The target is Darcynin, from Pseudomonadota.

Target sequence: MNTAPETVTLFMLVKANRSWLDASADERQRNIATHLAPLLTQYEGALRLRYFDTEFYSARISDIWIWEAANHAVWQGFTEALRDTPFWNDFFEIKEILQGVEAQHL

Starting nanobody, numbered sequentially along the chain: QVQLVETGGGLVQPGGSLRLSCTASGFTISSYMMTWYRQAPGKQRELVAVIFFGDLFINYTDSVRGRFTISRDNTKNMVYLQMNSLKPEDTAVYYCNVFGGGSWGQGTQVTVSS

Predicted starting complex, target first:
């Protein structure tokens, strides 16, 4: 079904850096409010996030952010903006971004 | 089926308080960003509050900051909105949803009458 629109599912595997781990709750909240929340609001309805804490299962990956974007243009625009925030370059190390498609059959 | 059911609305005088509840069924809220929205008659639906799981990030629209508090209880699969110092402009139907979600419940009416 190459002509049907499909959402894009991205698995962003990250490791939290000391700058995030050592930040106070107030500092984390201020950075989210300043840098992340406005961006997520801009893409409301076109982008969905699920967040998993994986630190107890992996030393390499502390968190997985699962994004569902309405299309590739949404994902591209969101990530271009996210790259300008401390969330891309300071608080977390992006280990890998994987794209998958929902399995149709097993 | 995924369902979000809002309760706790009502009629209240200016300066009063209400606590809204959102019960989620058919999915577990713990991995999602949970959000409260409101819609007044003749206006567009607006984001009121958001809460991130795992880091307890909480953010509010400017008009409610300092008066409203979002919280959640993952064990009960519930999200709350404590509304204090209510004003007539807070009158609206209030909805909860996952951030970026597609299905809306019936909402709960909040009416602040002067």
């Amino acid at each position: 079904m190459n002509t049907a629109p499909e959402t894009v599912t991205l698995f962003m595997l990250v490791k939290a850096n000391r700058s995030w781990l050592d930040a106070s709750a107030d500092e984390r909240q201020r950075n989210i409010a300043t840098h992340l929340a406005p961006l997520l609001t801009q893409y409301e309805g076109a982008l969905r996030l699920r967040y998993f804490d994986t630190e107890f299962y992996s030393a390499r990956i502390s968190d997985i952010w699962i994004w569902e974007a309405a299309n590739h243009a949404v994902w591209q625009g969101f990530t271009e903006a996210l790259r300008d925030t401390p969330f891309w370059n300071d608080f977390f190390e992006i280990k890998e971004i994987l794209q998958g498609v929902e399995a149709q059959h097993l | 089926q995924v369902q979000l059911v809002e309760t706790g609305g009502g009629l209240v005088q200016p300066g009063g308080s209400l606590r809204l509840s959102c019960t989620a069924s058919g999915f577990t809220i713990s991995s999602y960003m949970m959000t409260w929205y409101r819609q007044a008659p003749g206006k567009q639906r607006e984001l009121v509050a958001v809460i991130f799981f795992g880091d307890l990030f909480i953010n509010y629209t400017d008009s409610v900051r300092g008066r409203f508090t979002i919280s959640r209880d993952n064990t009960k699969n519930m999200v709350y909105l404590q509304m204090n110092s209510l004003k007539p402009e807070d009158t609206a139907v209030y909805y909860c949803n996952v951030f970026g979600g597609g299905s809306w419940g019936q909402g709960t009416q909040v009416t602040v009458s002067s």

All structures and effects on binding described here come from computer prediction, not from experiment.

The first mutant carries Ser31Phe in CDR1 and Phe99Leu in CDR3. Ser31 hydrogen-bonds to the target's Arg50, pairs backbones with its Tyr51 and rests against its Phe52, while Phe99 lies on target Leu40 and Glu44. The swaps are expected to reduce affinity, and the starting design remains the parent. No reliable binding mode emerges, so the cause is uncertain: a ring may crowd position 31, or leucine may underfill position 99.

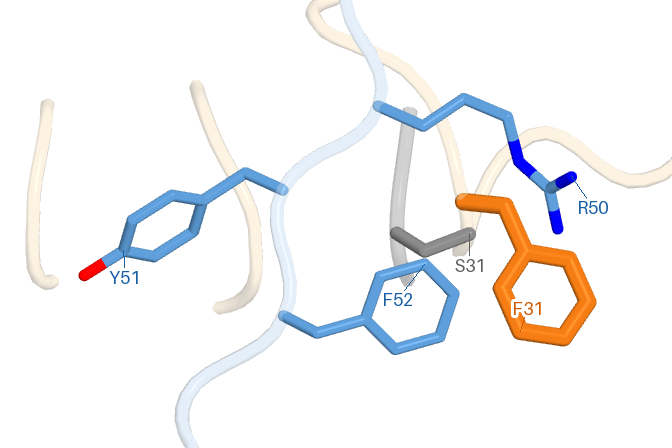
Ser31Phe beside target Arg50, Tyr51 and Phe52, with the old side chain gray, the new one orange and target residues blue. Only one of the repeated predictions is pictured each time, with dashes for its possible hydrogen bonds; some don't hold up in repeat predictions, and the text doesn't count them.

Phe53Pro and Phe57Tyr both alter CDR2. Phe53 touches target Arg50 and Tyr51, and Phe57 covers Ile32, Ala33 and Ala37 on a target helix. This pair is predicted to stabilize the complex, and the mutant becomes the parent. Pro53 touches only Tyr51, while Tyr57 keeps the helix contacts and adds Gln29. Proline may stiffen the loop, and tyrosine's polar tip may suit the neighboring glutamine, but their contributions cannot be separated.

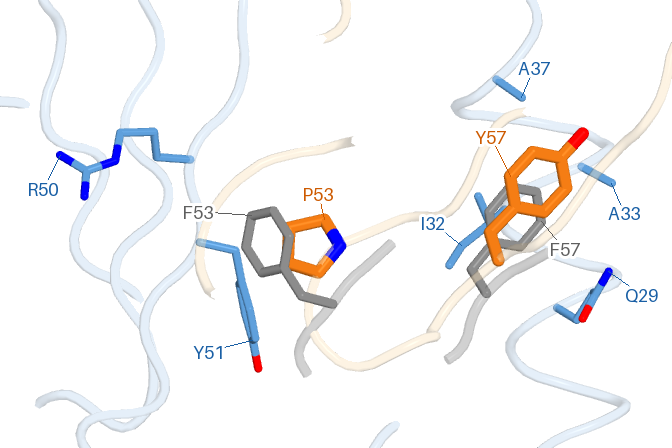
Phe57Tyr and Phe53Pro with target Gln29, Ile32, Ala33, Ala37, Arg50 and Tyr51.

In CDR1, Tyr32Leu replaces a ring lying against target Arg48 and Arg50, and Met33Val shortens a side chain that reaches target Leu40 and Leu49. Affinity is expected to fall, so neither is kept. Leu32 retains only Arg50, Val33 just grazes Leu49, and the binder's Ser31 no longer packs against Arg50. The smaller side chains probably leave this target strand less well covered.

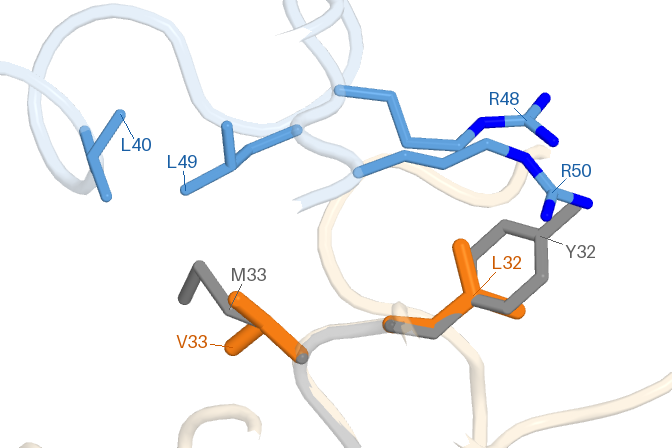
Tyr32Leu and Met33Val near target Leu40, Arg48, Leu49 and Arg50.

The next mutant combines Leu56Gln and Ile58His in CDR2. Leu56 leans on target Tyr51, and the backbone of Ile58 hydrogen-bonds to target Gln29. The swaps are predicted to destabilize the complex severely, and the parent stays. The mutant cannot be placed on the target with confidence. Exchanging hydrophobic side chains for polar ones may cost both packing and support for the loop.

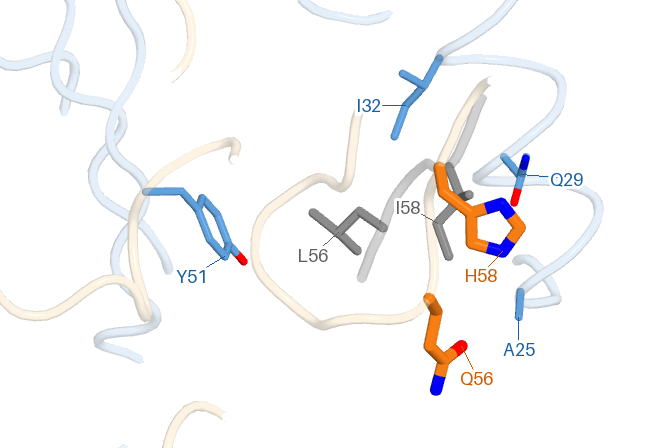
Leu56Gln and Ile58His laid onto the parent's pose, near target Ala25, Gln29, Ile32 and Tyr51.

Phe52Trp and Gly54Lys in CDR2 come together with Gly100Ser in CDR3. The binder's Phe52 sits on target Ile32 and Leu40, Gly54 has no consistent partner, and Gly100 only brushes target Gly45, Leu47 and Arg48. The trio is expected to enhance affinity greatly and becomes the new parent.

Trp52 now spreads across target Ile32, Leu36, Ala37, Leu40 and Leu49. Lys54 lies along target Tyr51 and forms a salt bridge with target Asp53. Ser100 packs against Gly45 and hydrogen-bonds to the backbone of Gly45 and Leu47, although Ser31 loses its packing on Arg50. A broader ring on a hydrophobic patch, a complementary charge and a small hydrogen-bonding group could each contribute.

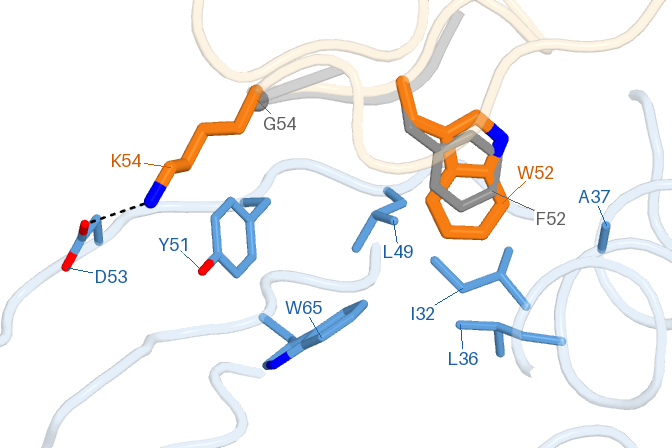
Phe52Trp and Gly54Lys with target Ile32, Leu36, Ala37, Leu49, Tyr51, Asp53 and Trp65.

Thr28Ser changes a CDR1 residue with no regular target contact, and Phe99Trp enlarges the ring on target Leu40 and Glu44. Predicted affinity is essentially unchanged, and the parent is retained. Ser28 stays clear of the target, Trp99 trades Leu40 for Thr41, and Ser100 stops packing on Gly45. The larger ring seems to rearrange contacts without improving them.

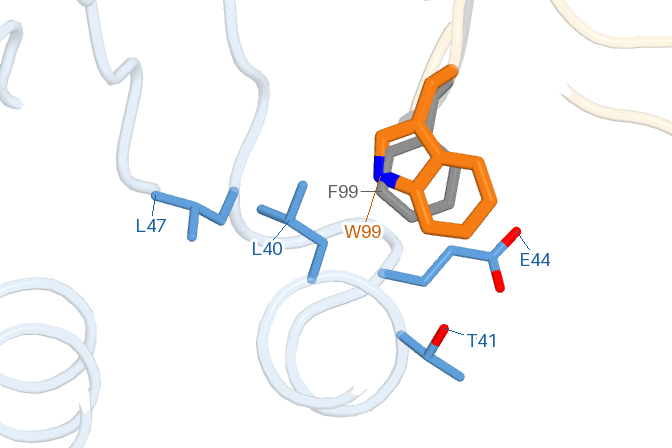
Phe99Trp among target Leu40, Thr41, Glu44 and Leu47.

Within CDR3, Phe99Leu takes the ring away from target Leu40 and Glu44, while Gly101Asp adds a charge where glycine skims target Arg48. A large drop in affinity is expected, and both swaps are discarded. Asp101 does form a salt bridge with Arg48, but Leu99 leaves its old partners and merely brushes that arginine. Ser100 also loses its hydrogen bond to Leu47. The charge pair apparently cannot make up for the disturbed loop contacts.

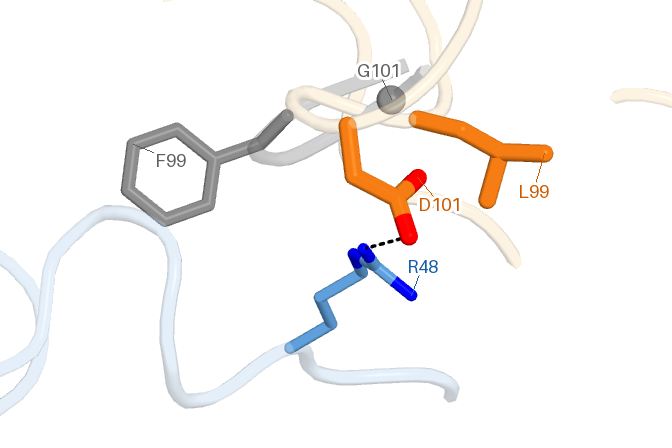
Phe99Leu and Gly101Asp near target Arg48, with the parent laid onto the mutant's pose.

Ser31Thr adds a methyl group to the residue that meets target Arg50, Tyr51 and Phe52, and Gly101Ser adds a small side chain near target Arg48. The complex is predicted to be about as stable as before, so the parent stands. Thr31 preserves serine's hydrogen bonds and adds packing on Tyr51. Ser101 remains peripheral, and Ser100 no longer packs on Gly45. These small gains and losses may cancel.

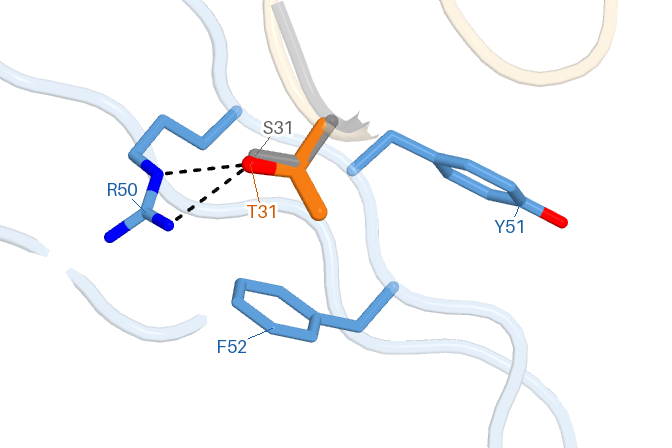
Ser31Thr against target Arg50, Tyr51 and Phe52.

Tyr32Arg and Phe99Val each remove an aromatic ring, the first from target Arg48 and Arg50 and the second from Leu40 and Glu44. Together they are predicted to destabilize the complex strongly and are dropped. Arg32 brings a positive charge close to Arg50, and Val99 makes only a glancing contact with Arg48. The binder's Leu56 picks up target Ile32, but framework Tyr37 loses its hydrogen bond to Glu44, Tyr57 leaves Gln29 and Val98 leaves Arg48. Repulsion and lost packing are both plausible causes.

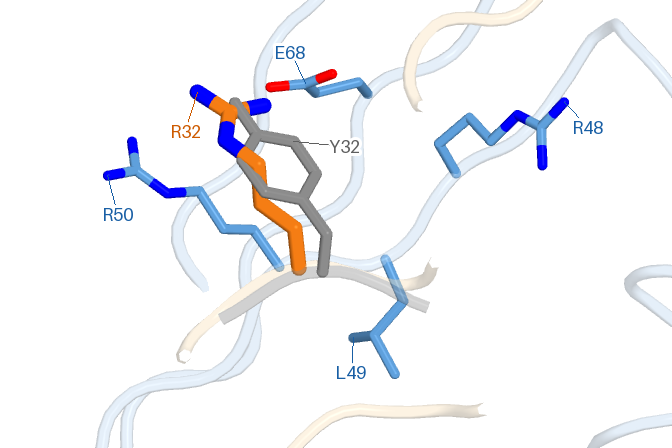
Tyr32Arg near target Arg48, Leu49, Arg50 and Glu68.

Ser31Thr returns, now with Met33Ile. Ser31 lies along the target strand from Arg50 to Phe52, and Met33 touches target Leu40 and Leu49. This mutant is expected to enhance affinity and takes over as the parent. Thr31 again keeps the hydrogen bonds and packs on Tyr51. Ile33 touches only Leu49, which Trp52 now releases, so the contacts do not readily explain the gain. Isoleucine may offer a more rigid fit than methionine with better reach than valine, though it is not tested alone.

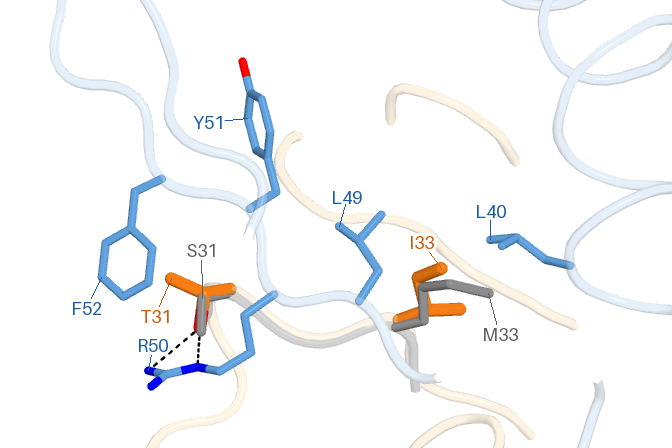
Ser31Thr and Met33Ile with target Leu40, Leu49, Arg50, Tyr51 and Phe52.

Phe99Trp is next paired with Gly101Ser, at positions that respectively rest on target Leu40 and Glu44 and graze Arg48. No appreciable change in affinity is expected, and the parent is kept. Trp99 extends to Leu47 and Arg48, Ser101 has no lasting contact, and Tyr32 gains a hydrogen bond to Arg50. However, Tyr32 and Val98 let go of Arg48, and Leu56 leaves Tyr51. Tryptophan may gain its contacts at other residues' expense.

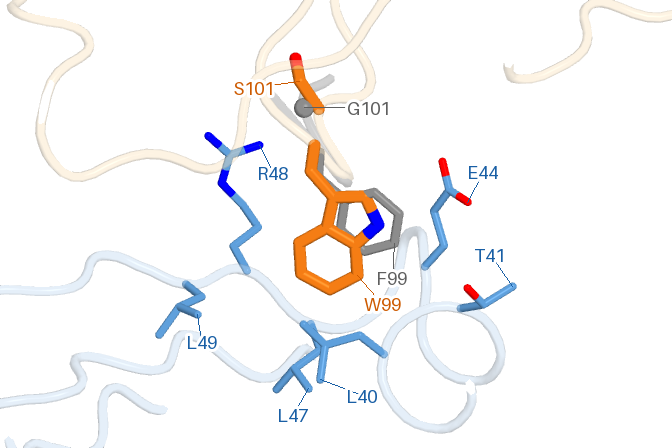
Phe99Trp and Gly101Ser near target Leu40, Glu44, Leu47 and Arg48.

Pro53Met replaces the proline on target Tyr51, and Phe99Asp replaces the ring on target Leu40 and Glu44. The prediction is a sharply destabilized complex, so neither swap goes forward. No dependable pose is found. Aspartate would put a negative charge beside Glu44 and a hydrophobic leucine, a likely mismatch, and losing proline may also loosen CDR2.

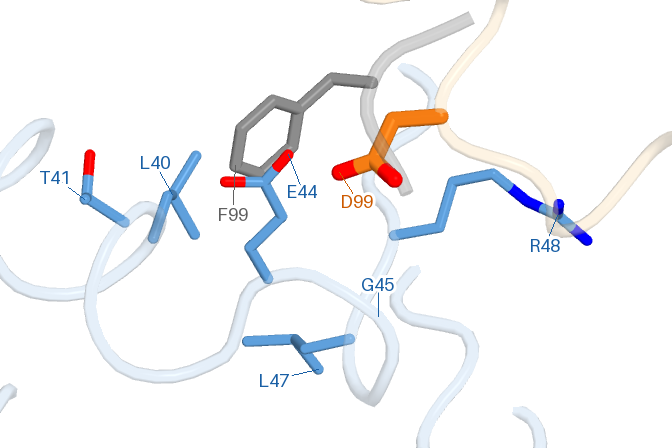
Phe99Asp laid onto the parent's pose, near target Leu40, Glu44, Gly45 and Arg48.

Another mutant carries Leu56Ile, Ile58Met and Phe99His. In the parent, these positions meet target Tyr51, Gln29 (through the binder's backbone), and Leu40 with Glu44, respectively. The combination is expected to reduce affinity and is set aside. Ile56 shifts to target Trp20, Arg28 and Ile32, Met58 loses the hydrogen bond to Gln29, and Tyr32 comes off Arg48. His99 keeps phenylalanine's partners, so the cost may lie in CDR2, although a smaller, more polar ring could also matter.

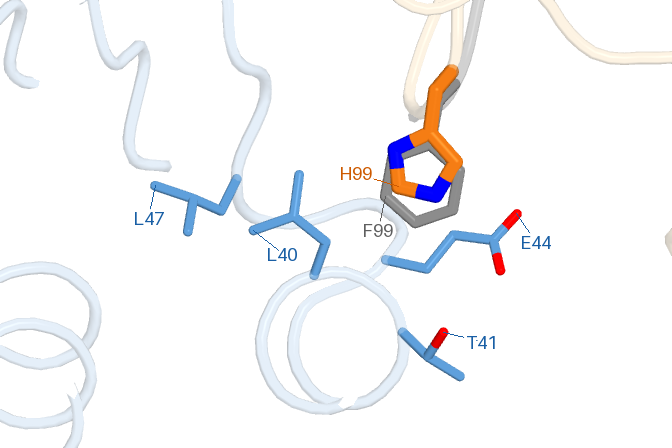
Phe99His among target Leu40, Thr41, Glu44 and Leu47.

Pro53Phe restores the original residue beside target Tyr51, while Tyr57Arg replaces the ring covering target Gln29, Ile32, Ala33 and Ala37. Affinity is expected to fall steeply, and the parent is unchanged. The mutant has no well-defined position on the target. Since the starting design accommodates Phe53, suspicion falls more on Arg57, whose flexible, charged side chain is a poor match for this mostly nonpolar helix face.

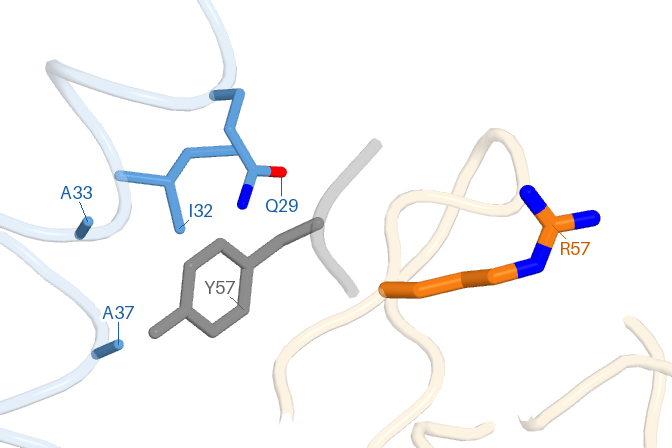
Tyr57Arg laid onto the parent's pose, beside target Gln29, Ile32, Ala33 and Ala37.

The reversions Thr31Ser and Trp52Phe are combined with Phe99Gln. Thr31 lies along target Arg50, Tyr51 and Phe52, Trp52 covers target Ile32, Leu36, Ala37 and Leu40, and Phe99 touches Leu40 and Glu44. These swaps are predicted to destabilize the complex substantially and are not adopted.

Ser31 keeps its hydrogen bonds but gives up packing on Tyr51, and the binder's Phe52 reaches only Ile32 and Leu40. Gln99 turns toward Arg48 and hydrogen-bonds to the Leu49 backbone. Ser100 exchanges its contacts with Gly45, Leu47 and Arg48 for packing and a hydrogen bond at Glu44. The new polar contacts probably fail to repay the lost hydrophobic coverage.

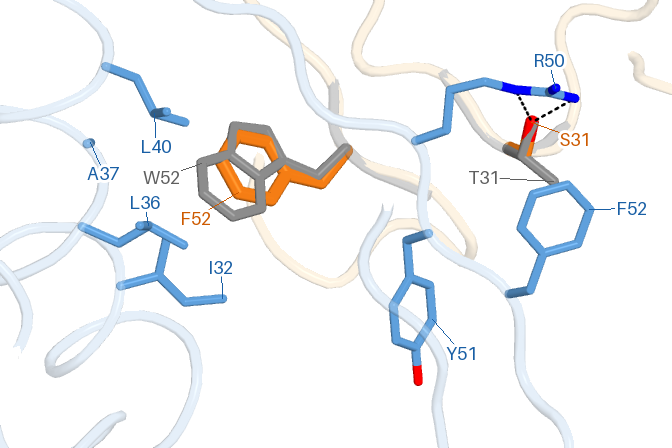
Thr31Ser and Trp52Phe with target Ile32, Leu36, Ala37, Leu40, Arg50, Tyr51 and Phe52.

Tyr32Thr, Pro53Asp and Gly102Leu alter one residue in each CDR. Tyr32 rests on target Arg48 and Arg50, Pro53 on target Tyr51, and Gly102 lightly touches Arg48. Much lower affinity is expected, so the parent holds. Thr32 only skims the target strand, and Leu102 finds no steady partner. The binder's Asp53 keeps Tyr51 and adds a backbone hydrogen bond to it, yet Lys54 leaves Tyr51, Trp52 leaves Ala37 and Val98 leaves Arg48. Losing the tyrosine ring and reshaping CDR2 may both hurt.

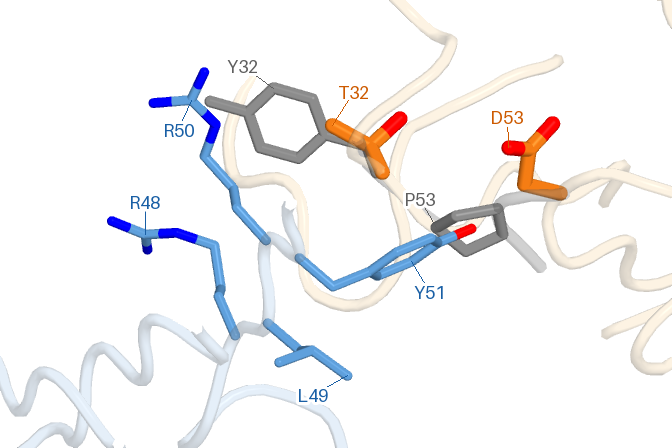
Tyr32Thr and Pro53Asp along target Arg48, Leu49, Arg50 and Tyr51.

Ile29Val trims a CDR1 residue without a steady target contact, alongside Phe99Trp over target Leu40 and Glu44. The predicted stability of the complex hardly moves, and the parent remains. Val29 stays off the interface, Trp99 adds Leu47 and Arg48, and Thr31 gains packing on Arg50. Tyr32 and Val98 again lose Arg48 and Leu56 loses Tyr51, suggesting another even trade.

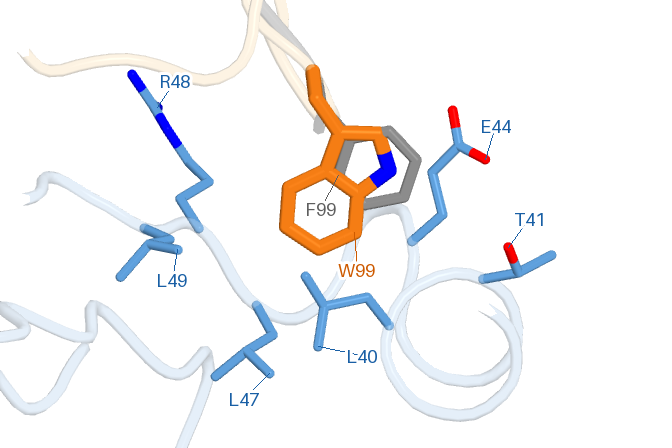
Phe99Trp near target Leu40, Glu44, Leu47 and Arg48.

Gly102Asp places an acid where glycine brushes target Arg48, and Phe99Trp again enlarges the ring on Leu40 and Glu44. Affinity is expected to stay about level, and neither swap is carried forward. Asp102 forms a salt bridge with Arg48, Trp99 reaches Leu47 and Arg48, and Tyr32 hydrogen-bonds to Arg50. Meanwhile Tyr32 loses Arg48, Ile33 loses Leu49 and Trp52 loses Ala37. The other Trp99 mutants fare similarly, so the salt bridge seems to add little.

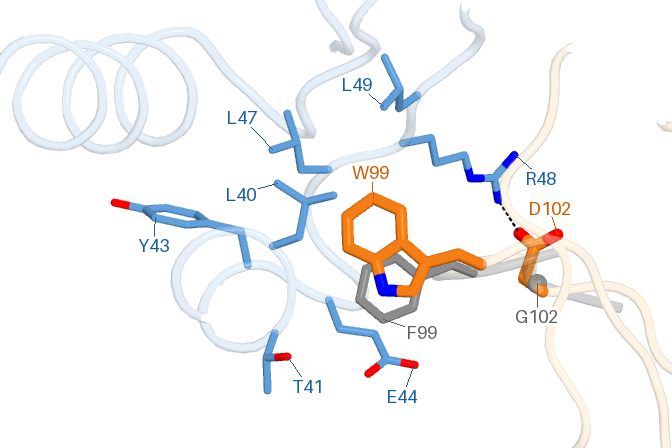
Phe99Trp and Gly102Asp near target Leu40, Glu44, Leu47 and Arg48.

The best design overall carries Ser31Thr, Met33Ile, Phe52Trp, Phe53Pro, Gly54Lys, Phe57Tyr and Gly100Ser. Its interface is modelled with confidence, and it is expected to have much higher affinity than the starting nanobody.

Final sequence: QVQLVETGGGLVQPGGSLRLSCTASGFTISTYIMTWYRQAPGKQRELVAVIWPKDLYINYTDSVRGRFTISRDNTKNMVYLQMNSLKPEDTAVYYCNVFSGGSWGQGTQVTVSS

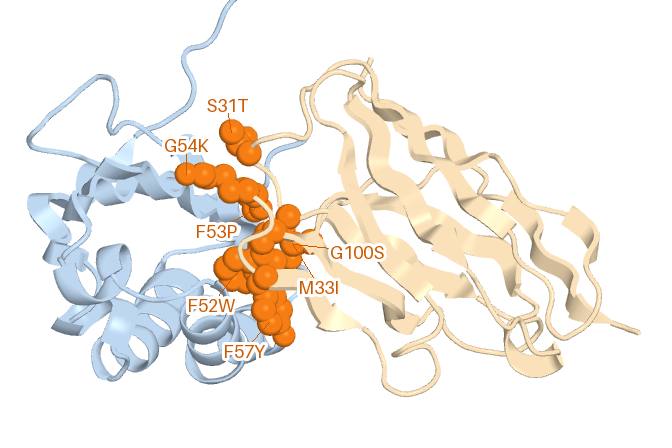
The final complex, with the target pale blue, the binder pale orange and side chains that differ from the start as orange spheres.

On the target's helical surface, the predictions favor aromatic coverage: binder Trp52 across Ile32, Leu36, Ala37 and Leu40, Tyr57 from Gln29 to Ala37, and phenylalanine at 99 on Leu40 and Glu44, where tryptophan does about as well. Along the target strand, they favor a small hydroxyl-bearing residue at binder position 31, Tyr32 against Arg48 and Arg50, and Ile33 on Leu49. In CDR2, Pro53, Lys54 and Leu56 gather around target Tyr51, with the lysine pairing with target Asp53. Hydrogen bonds from binder Ser100 to the Gly45 and Leu47 backbone, from Tyr37 to Glu44 and from the Ile58 backbone to Gln29 complete the interface.

The predictions disfavor mutants that give up the aromatic ring at binder position 32 or 57, put a smaller or polar residue at 99, add a bulky ring at 31, or make 56 and 58 polar. Positive charge beside target Arg50 and negative charge beside Glu44 look unfavorable, and salt bridges to Arg48 bring no predicted gain. Because the swaps come in combinations, these preferences remain inferences, best supported where a pattern recurs, as at positions 32 and 99.